# Reading a nanobody interface with a Giardia ankyrin repeat protein

The target is an ankyrin repeat protein from Giardia intestinalis, and the sequence here may be just one domain of it. The binder is a 119-residue nanobody (VHH).

Target sequence: MDKINGNPPPDAVSAWFDFAATGNDWELEQLRHLVGQRDSLGRTALMHYVENGWYKRIYLLAGEIHCLDAKGDNALTYAQRAHNDEAVHRISMLLADAQTKRRKQMYRVHTNT

Starting nanobody: QLQLVESGGGLVQPGGSLRLSCEASGSNFRILSMAWYRQAPGKQRELVAWISSRGLTLYADSVKGRFTISRDNAKNTVYLQMNSLRPEDTAIYYCAAFAIRRRKGDTHWGKGTPVTVSS

Backbone model:
């Protein structure tokens, strides 16, 4: 794949969104350094992925779970609109796990006095 | 509904050239992104080249500079020009189309065309 010094070429970013929308999990894996890229409407690969009914590699795209598109919508909203129940479940679990880690960090700080 | 038919594969000597063609029917070709994949015996299928509906291209490092993907929207056809062929390019080459309809993306595959590069 075309990678130059960690700065992705525009063609690779366009392919990244195609692979996300079409559920091409292996190609997504090969381009995982592009996690976080946005299209012209602020949408992430995770948003495209779940909008199109995919869910198996949501963990690969987990770094995008808090991202908002240009309208302020996140990937959970995209999954809900698409009736992608498995994606709703997996994203909800990831969001809950993030809150659990923050709670554990706060507890650990208080007990290490 | 969307059908992809590859042609142009065959036996060629190292250093030779082949041009693969893939004709699409049953969908609006102008809006499709297209790709060539290959699979050698005992290996995973790998992306060779990708072309967007607007002509942006992406190549695998192993073929960059030797292979060129192109499209002719009037003929509903995508091409792979393969130059300076090597024995390691031996594989079945598959045409793929990336279709997104009503927020349902999918990849459609051709049946493949074999390419053998051998002395």
């Amino acid at each position: 794949m075309d990678k130059i010094n960690g700065n992705p070429p525009p063609d690779a970013v366009s392919a990244w969104f195609d692979f996300a929308a079409t559920g091409n999990d292996w190609e997504l894996e090969q381009l995982r350094h592009l996690v976080g890229q946005r299209d012209s409407l602020g949408r992430t690969a995770l948003m495209h992925y779940v909008e199109n009914g995919w869910y198996k590699r949501i963990y690969l795209l987990a770094g995008e779970i808090h991202c908002l598109d240009a309208k302020g919508d996140n990937a959970l909203t995209y999954a809900q609109r698409a009736h992608n129940d498995e994606a709703v479940h997996r994203i909800s679990m990831l969001l809950a796990d993030a809150q659990t880690k923050r709670r554990k960090q706060m507890y650990r700080v208080h007990t290490n006095t | 509904q969307l059908q992809l038919v590859e042609s142009g594969g065959g036996l060629v000597q190292p250093g030779g050239s082949l041009r693969l063609s893939c004709e699409a029917s049953g969908s609006n070709f102008r809006i499709l992104s297209m790709a060539w994949y290959r699979q050698a015996p005992g290996k995973q299928r790998e992306l060779v080249a990708w072309i967007s509906s607007r002509g942006l291209t992406l190549y695998a490092d192993s073929v960059k500079g030797r292979f060129t993907i192109s499209r002719d929207n009037a003929k509903n056809t995508v091409y792979l020009q393969m130059n300076s062929l090597r024995p390691e390019d031996t594989a079945i080459y598959y045409c793929a189309a990336f279709a997104i309809r009503r927020r349902k993306g999918d990849t459609h595959w051709g049946k493949g065309t074999p390419v053998t590069v051998s002395s």

The site is mostly helical. It mixes acidic target residues (Asp11, Asp18, Glu27, Glu51) with nonpolar ones (Ala12, Ala15, Phe19, Ala21, Trp26) and the hydroxyl-bearing Ser14 and Thr22. Target loops contribute Asn24, Asn52 and Trp54.

All structures and binding effects here are computed rather than measured. Each mutant is compared with the parent sequence, meaning the best design up to that point. Residues are numbered sequentially along each chain and belong to the nanobody unless labelled as the target's.

## K104R

Problem: Is K104R likely to strengthen binding?

Solution: No, it is predicted to be neutral, so the parent sequence stays. Lys104 in CDR3 hydrogen-bonds through its backbone to target Asn52. Arginine preserves both that bond and the positive charge.

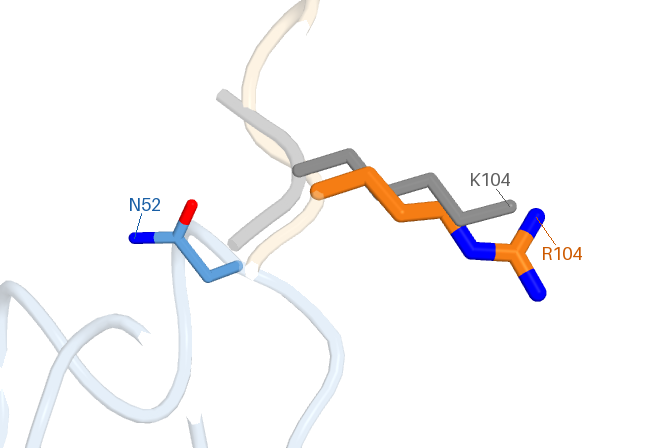
K104R beside target Asn52, with the old side chain in gray, the new one in orange and the target in blue. Dashes in these pictures mark polar contacts in a single prediction; a bond that most other predictions lack is treated as absent in the text.

## L58Q

Problem: L58Q: keep or toss, binding-wise?

Solution: Toss; predicted binding is far worse. Leu58 in CDR2 rests against target Ala12, whereas the glutamine mutant has no reliable bound pose. A polar amide is probably a poor partner for this small nonpolar patch.

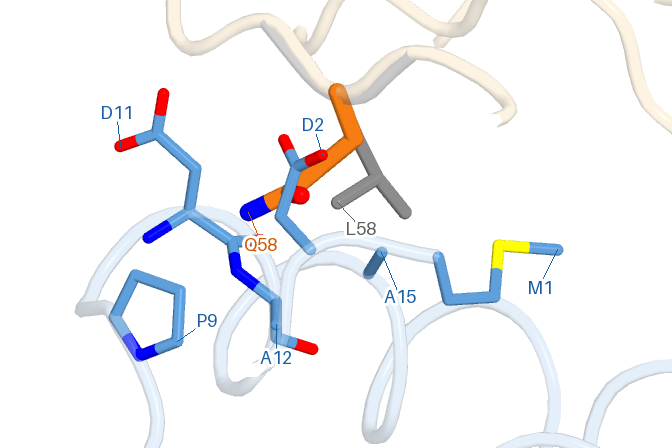
L58Q overlaid on the parent's pose, near target Asp11, Ala12 and Ala15.

## K104R/D106S

Problem: Is K104R/D106S a gain or a loss for binding?

Solution: A predicted gain, and both mutations enter the parent sequence. Position 104 retains its backbone bond to target Asn52, and position 106 only grazes target Thr22 before and after, so the contacts offer no explanation. Since K104R alone is neutral, D106S or the pairing seems responsible, perhaps by removing a negative charge near an acidic site.

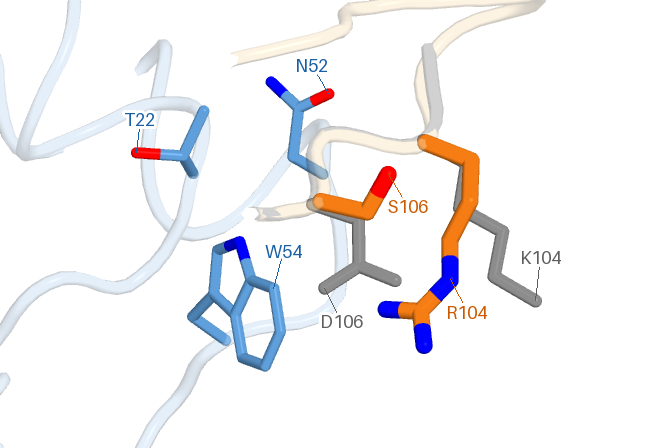
K104R/D106S with target Thr22, Asn52 and Trp54.

## T57R

Problem: Does T57R make this nanobody a weaker binder?

Solution: Not weaker, just about equivalent in the prediction, and Thr57 stays. This CDR2 position hydrogen-bonds to target Asp11 through its backbone with either residue. Arginine adds no salt bridge, despite the nearby acid.

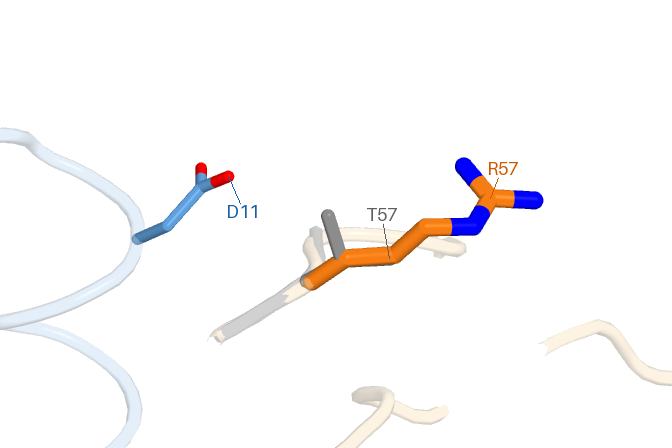
T57R beside target Asp11.

## G105F

Problem: Is G105F an improvement or a regression over the parent sequence?

Solution: A large predicted regression. Gly105 in CDR3 makes a backbone hydrogen bond to target Asn52, and with phenylalanine the nanobody cannot be placed confidently. The loop may lack room for a ring, or may need a backbone shape that glycine adopts most easily.

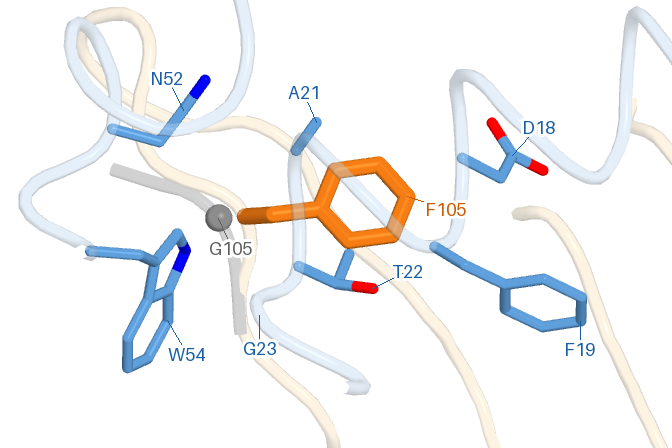
G105F overlaid on the parent's pose, near target Ala21, Thr22, Asn52 and Trp54.

## G105L

Problem: Is G105L likely to strengthen binding?

Solution: No, it is expected to weaken it greatly. The parent's pose, with Gly105 bonded to target Asn52, again gives way to an uncertain one. An aliphatic group fares like an aromatic one, suggesting that the trouble goes beyond ring shape.

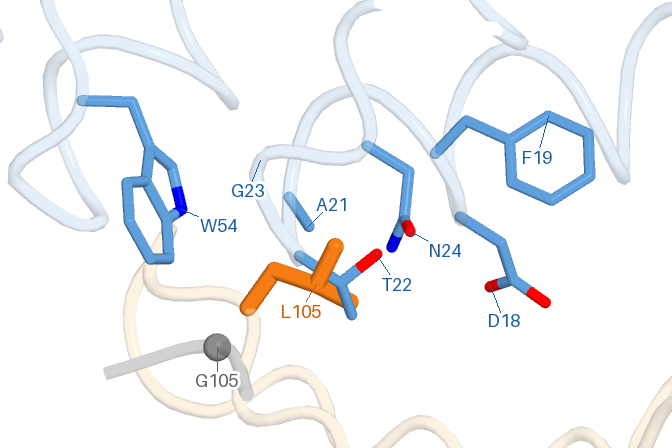
G105L overlaid on the parent's pose, near target Ala21, Thr22, Asn24 and Trp54.

## S33T

Problem: S33T: keep or toss?

Solution: Toss; computed binding falls sharply. Ser33 in CDR1 hydrogen-bonds to target Asp18, while the mutant yields no trustworthy complex. Threonine still has a hydroxyl, so its extra methyl may crowd the position or turn that hydroxyl away.

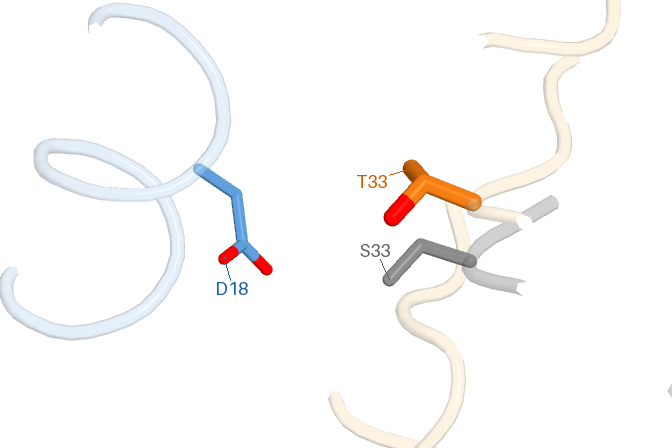
S33T beside target Asp18.

## I100K/R104K

Problem: Would you call I100K/R104K a gain or a loss?

Solution: A predicted loss. Ile100 in CDR3 lies against target Ala21. Lys100 keeps that contact and also reaches target Asp18, forming a salt bridge, while position 104 retains its backbone bond to target Asn52. The new bridge may not repay the cost of stripping water from the charges, although the two mutations are not separated in this parent.

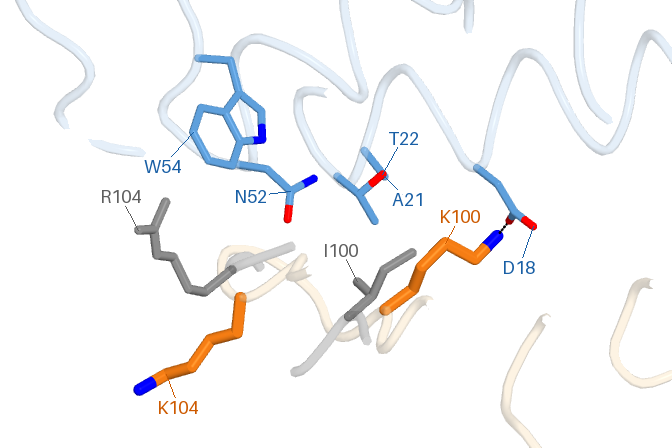
I100K/R104K with target Asp18, Ala21 and Asn52.

## G105N

Problem: Does G105N weaken binding to the target?

Solution: Yes, the modelled binding is much weaker. The backbone bond to target Asn52 disappears, and Asn105 merely brushes target Trp54. A new salt bridge between Arg45 and target Glu27 does not compensate. With polar and nonpolar replacements both faring badly, glycine's small size or flexibility seems important.

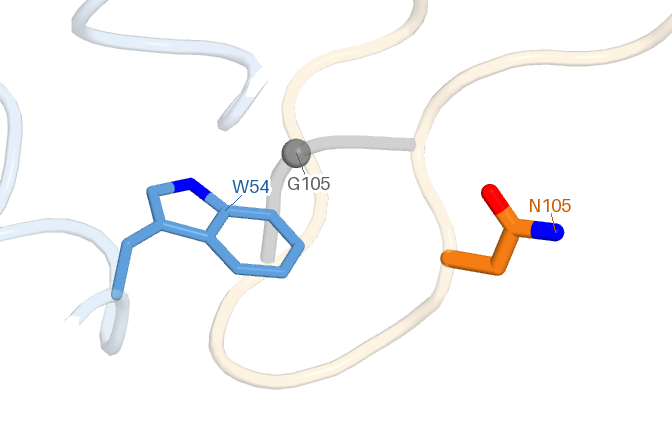
G105N near target Trp54, with the parent overlaid on the mutant's pose.

## W50D

Problem: Is W50D an improvement or a regression?

Solution: A severe predicted regression. Trp50 in CDR2 spreads across target Ser14, Ala15, Asp18 and Phe19 and hydrogen-bonds to that aspartate. The mutant has no dependable pose, plausibly because it gives up a broad packing surface and puts a negative charge beside another.

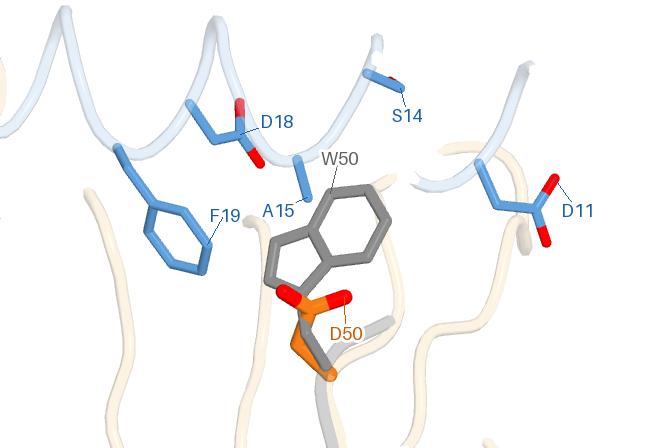
W50D overlaid on the parent's pose, near target Ser14, Ala15, Asp18 and Phe19.

## R103N/S106H

Problem: Is R103N/S106H likely to strengthen binding?

Solution: No, it is predicted to weaken it. Arg103 in CDR3 leans on target Glu51, but Asn103 finds no lasting partner. His106, like serine, only skims target Thr22. Losing a long, positive side chain beside an acid is a plausible cause, though histidine may also contribute.

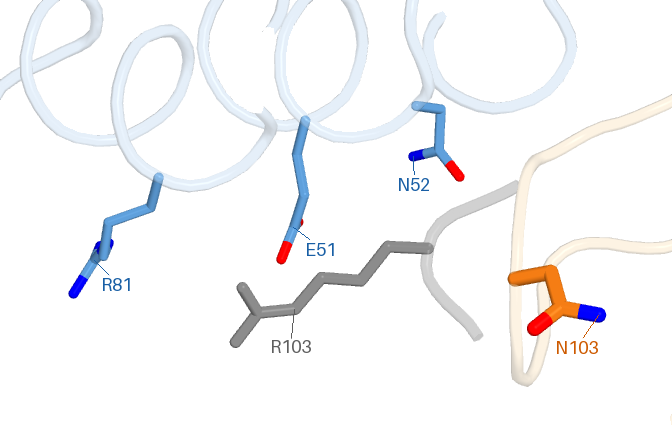
R103N with target Glu51, Asn52 and Arg81.

## R54S

Problem: R54S: keep or toss, binding-wise?

Solution: Keep; predicted binding improves, and Ser54 joins the parent sequence. Neither arginine nor serine at this CDR2 position touches the target consistently, so direct contacts do not explain the gain.

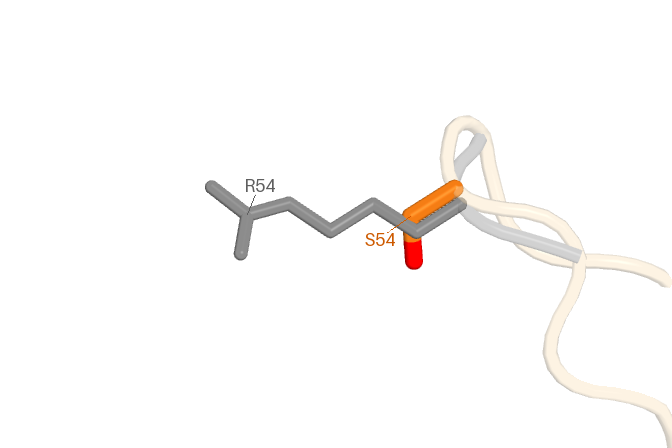
R54S, with no target residue close enough to be drawn.

## R103G/T107S

Problem: Is R103G/T107S a gain or a loss for binding?

Solution: A large predicted loss. In the current parent, Arg103 packs against target Glu51 and forms a salt bridge with it, and Thr107 hydrogen-bonds to target Asn24. These contacts all vanish. Gly103 gains a backbone bond to target Asn52 as Arg104 loses its own, and Leu47 picks up contact with target Glu27. CDR3 may have shifted, but neither mutation can take the blame alone.

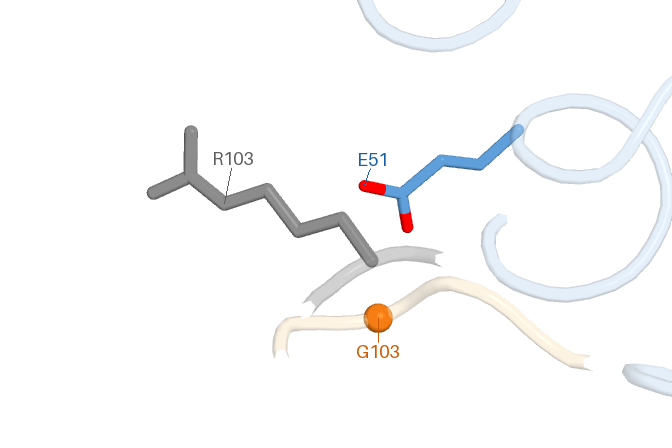
R103G near target Glu51, with the parent overlaid on the mutant's pose.

## L58V

Problem: Does L58V make the nanobody a weaker binder?

Solution: Yes, far weaker by prediction. Leu58 contacts target Ala12, whereas the shorter valine meets target Asp11 instead. Together with L58Q, this suggests that the position needs leucine's reach and shape as well as its nonpolar character.

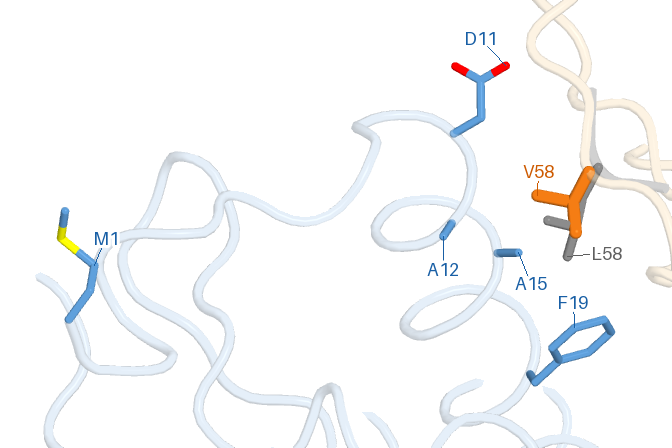
L58V with target Asp11, Ala12, Ala15 and Phe19.

## S33N

Problem: Is S33N an improvement or a regression over the parent sequence?

Solution: A computed regression. Asn33 maintains a hydrogen bond to target Asp18 and adds packing against it, so no lost contact accounts for the result. As with threonine, a group larger than serine may fit less comfortably.

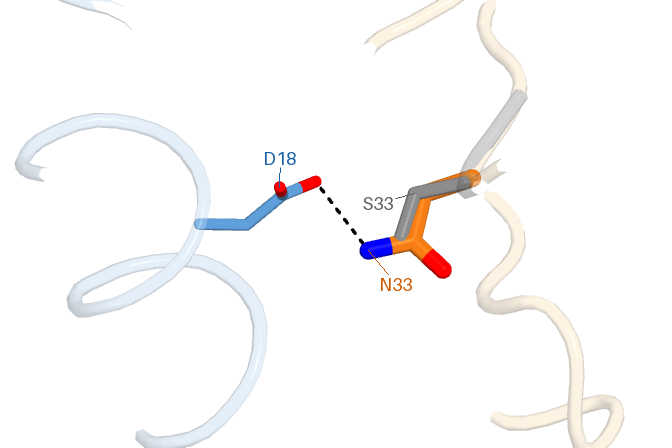
S33N beside target Asp18.

## F29Y

Problem: Is F29Y likely to strengthen binding?

Solution: Yes, it is predicted to, and Tyr29 enters the parent sequence. Neither ring at this CDR1 position makes steady contact with the target, but the interface adjusts elsewhere. Leu32 now meets target Asp18, Phe98 reaches target Asn24, and Arg104 hydrogen-bonds to the backbone of target Asn52. Meanwhile, Leu47 leaves target Phe19, and Trp50 loses its bond and packing with target Asp18. The added hydroxyl appears to act indirectly, perhaps by changing how the loops sit.

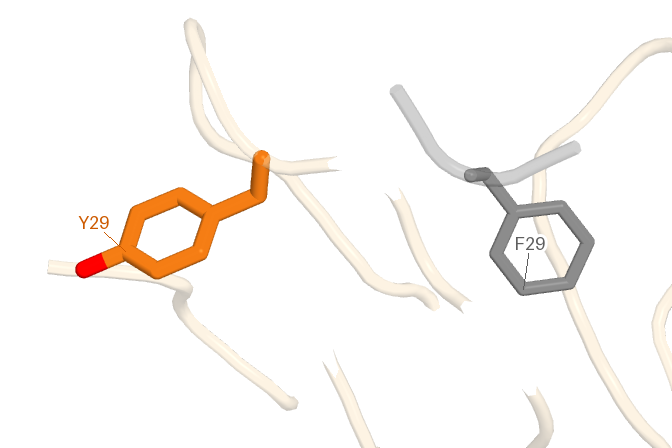
F29Y with the parent overlaid on the mutant's pose and no target residue near enough to be drawn.

## T107I

Problem: T107I: keep or toss?

Solution: Toss; modelled binding worsens greatly. Thr107 in CDR3 hydrogen-bonds to target Asn24, while isoleucine, lacking a hydroxyl, only rests against it. Arg104 also loses its bond to the backbone of target Asn52. Nonpolar packing seems a poor substitute for the polar link.

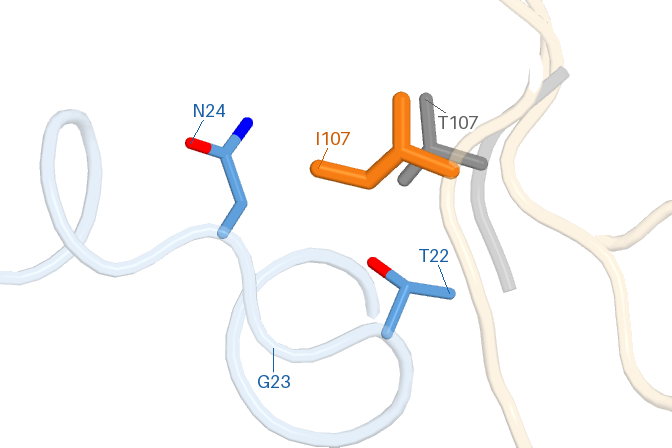
T107I with target Thr22, Gly23 and Asn24.

## I100L

Problem: Would you call I100L a gain or a loss?

Solution: Neither; the prediction is a wash, and Ile100 stays. In this parent, isoleucine makes only glancing contact with target Asn52, as does leucine. Exchanging similar side chains probably matters little at such a lightly engaged position.

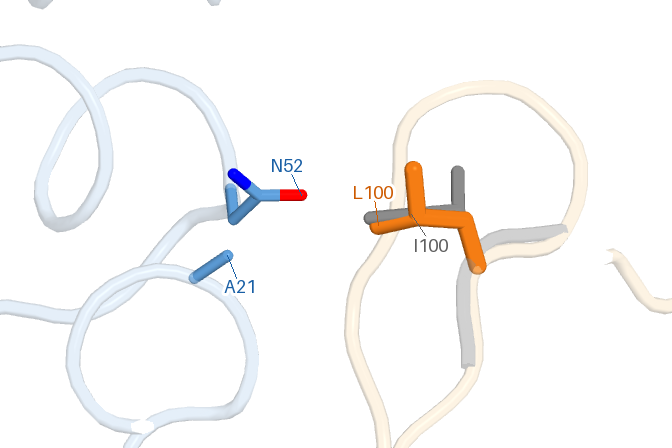
I100L with target Ala21 and Asn52.

## T107S

Problem: Does T107S weaken binding to the target?

Solution: Yes, weaker binding is predicted, so Thr107 stays. Serine keeps a hydroxyl yet loses the hydrogen bond to target Asn24, only brushing that residue and target Thr22. Threonine's methyl may help hold the hydroxyl in a bonding orientation.

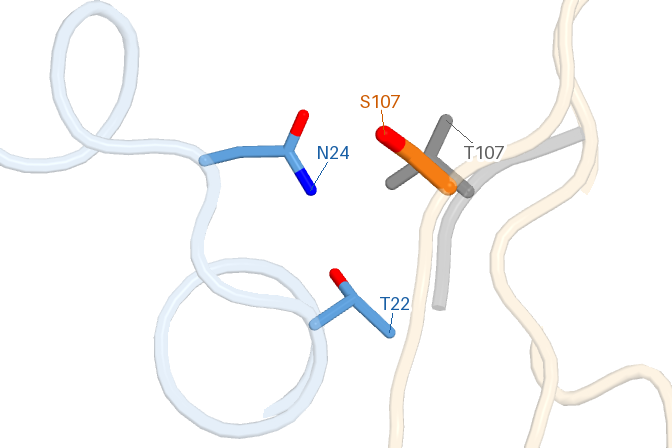
T107S with target Thr22 and Asn24.

## What the predictions favor

The best design carries F29Y/R54S/K104R/D106S. Its predicted binding is far better than that of the starting nanobody, and its interface is modelled with confidence.

Final sequence: QLQLVESGGGLVQPGGSLRLSCEASGSNYRILSMAWYRQAPGKQRELVAWISSSGLTLYADSVKGRFTISRDNAKNTVYLQMNSLRPEDTAIYYCAAFAIRRRRGSTHWGKGTPVTVSS

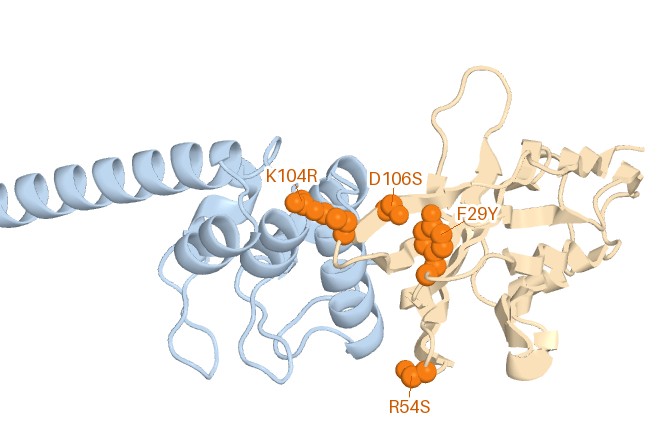
The final complex, with the target in pale blue, the nanobody in pale orange and the side chains that differ from the start as orange spheres.

The predictions favor broad nonpolar packing on the target's helical surface. Trp50 covers target Ser14, Ala15 and Phe19, and Leu58 reaches target Ala12. Several positions that are never mutated here support them: Phe98 lies on target Phe19, Thr22 and Asn24, Leu56 on target Asp11, and Leu32 on target Asp18. From the framework, Tyr37 bonds to target Glu27 and Gln44 contacts target Trp26.

The favored polar contacts depend on a close fit: a small serine at 33 for target Asp18, threonine at 107 for target Asn24, and glycine at 105 for the backbone bond to target Asn52, which Arg104 also engages. Arg103 seems worth retaining, though it is changed only in double mutants. Away from the main contacts, the predictions prefer Tyr29, Ser54 and, alongside Arg104, Ser106. They tolerate arginine at 57 and leucine at 100.

The changes to avoid, by these predictions, are adding a side chain at 105, enlarging Ser33, shortening Leu58 or making it polar, replacing Trp50 with an acid, and removing either the hydroxyl or the methyl of Thr107.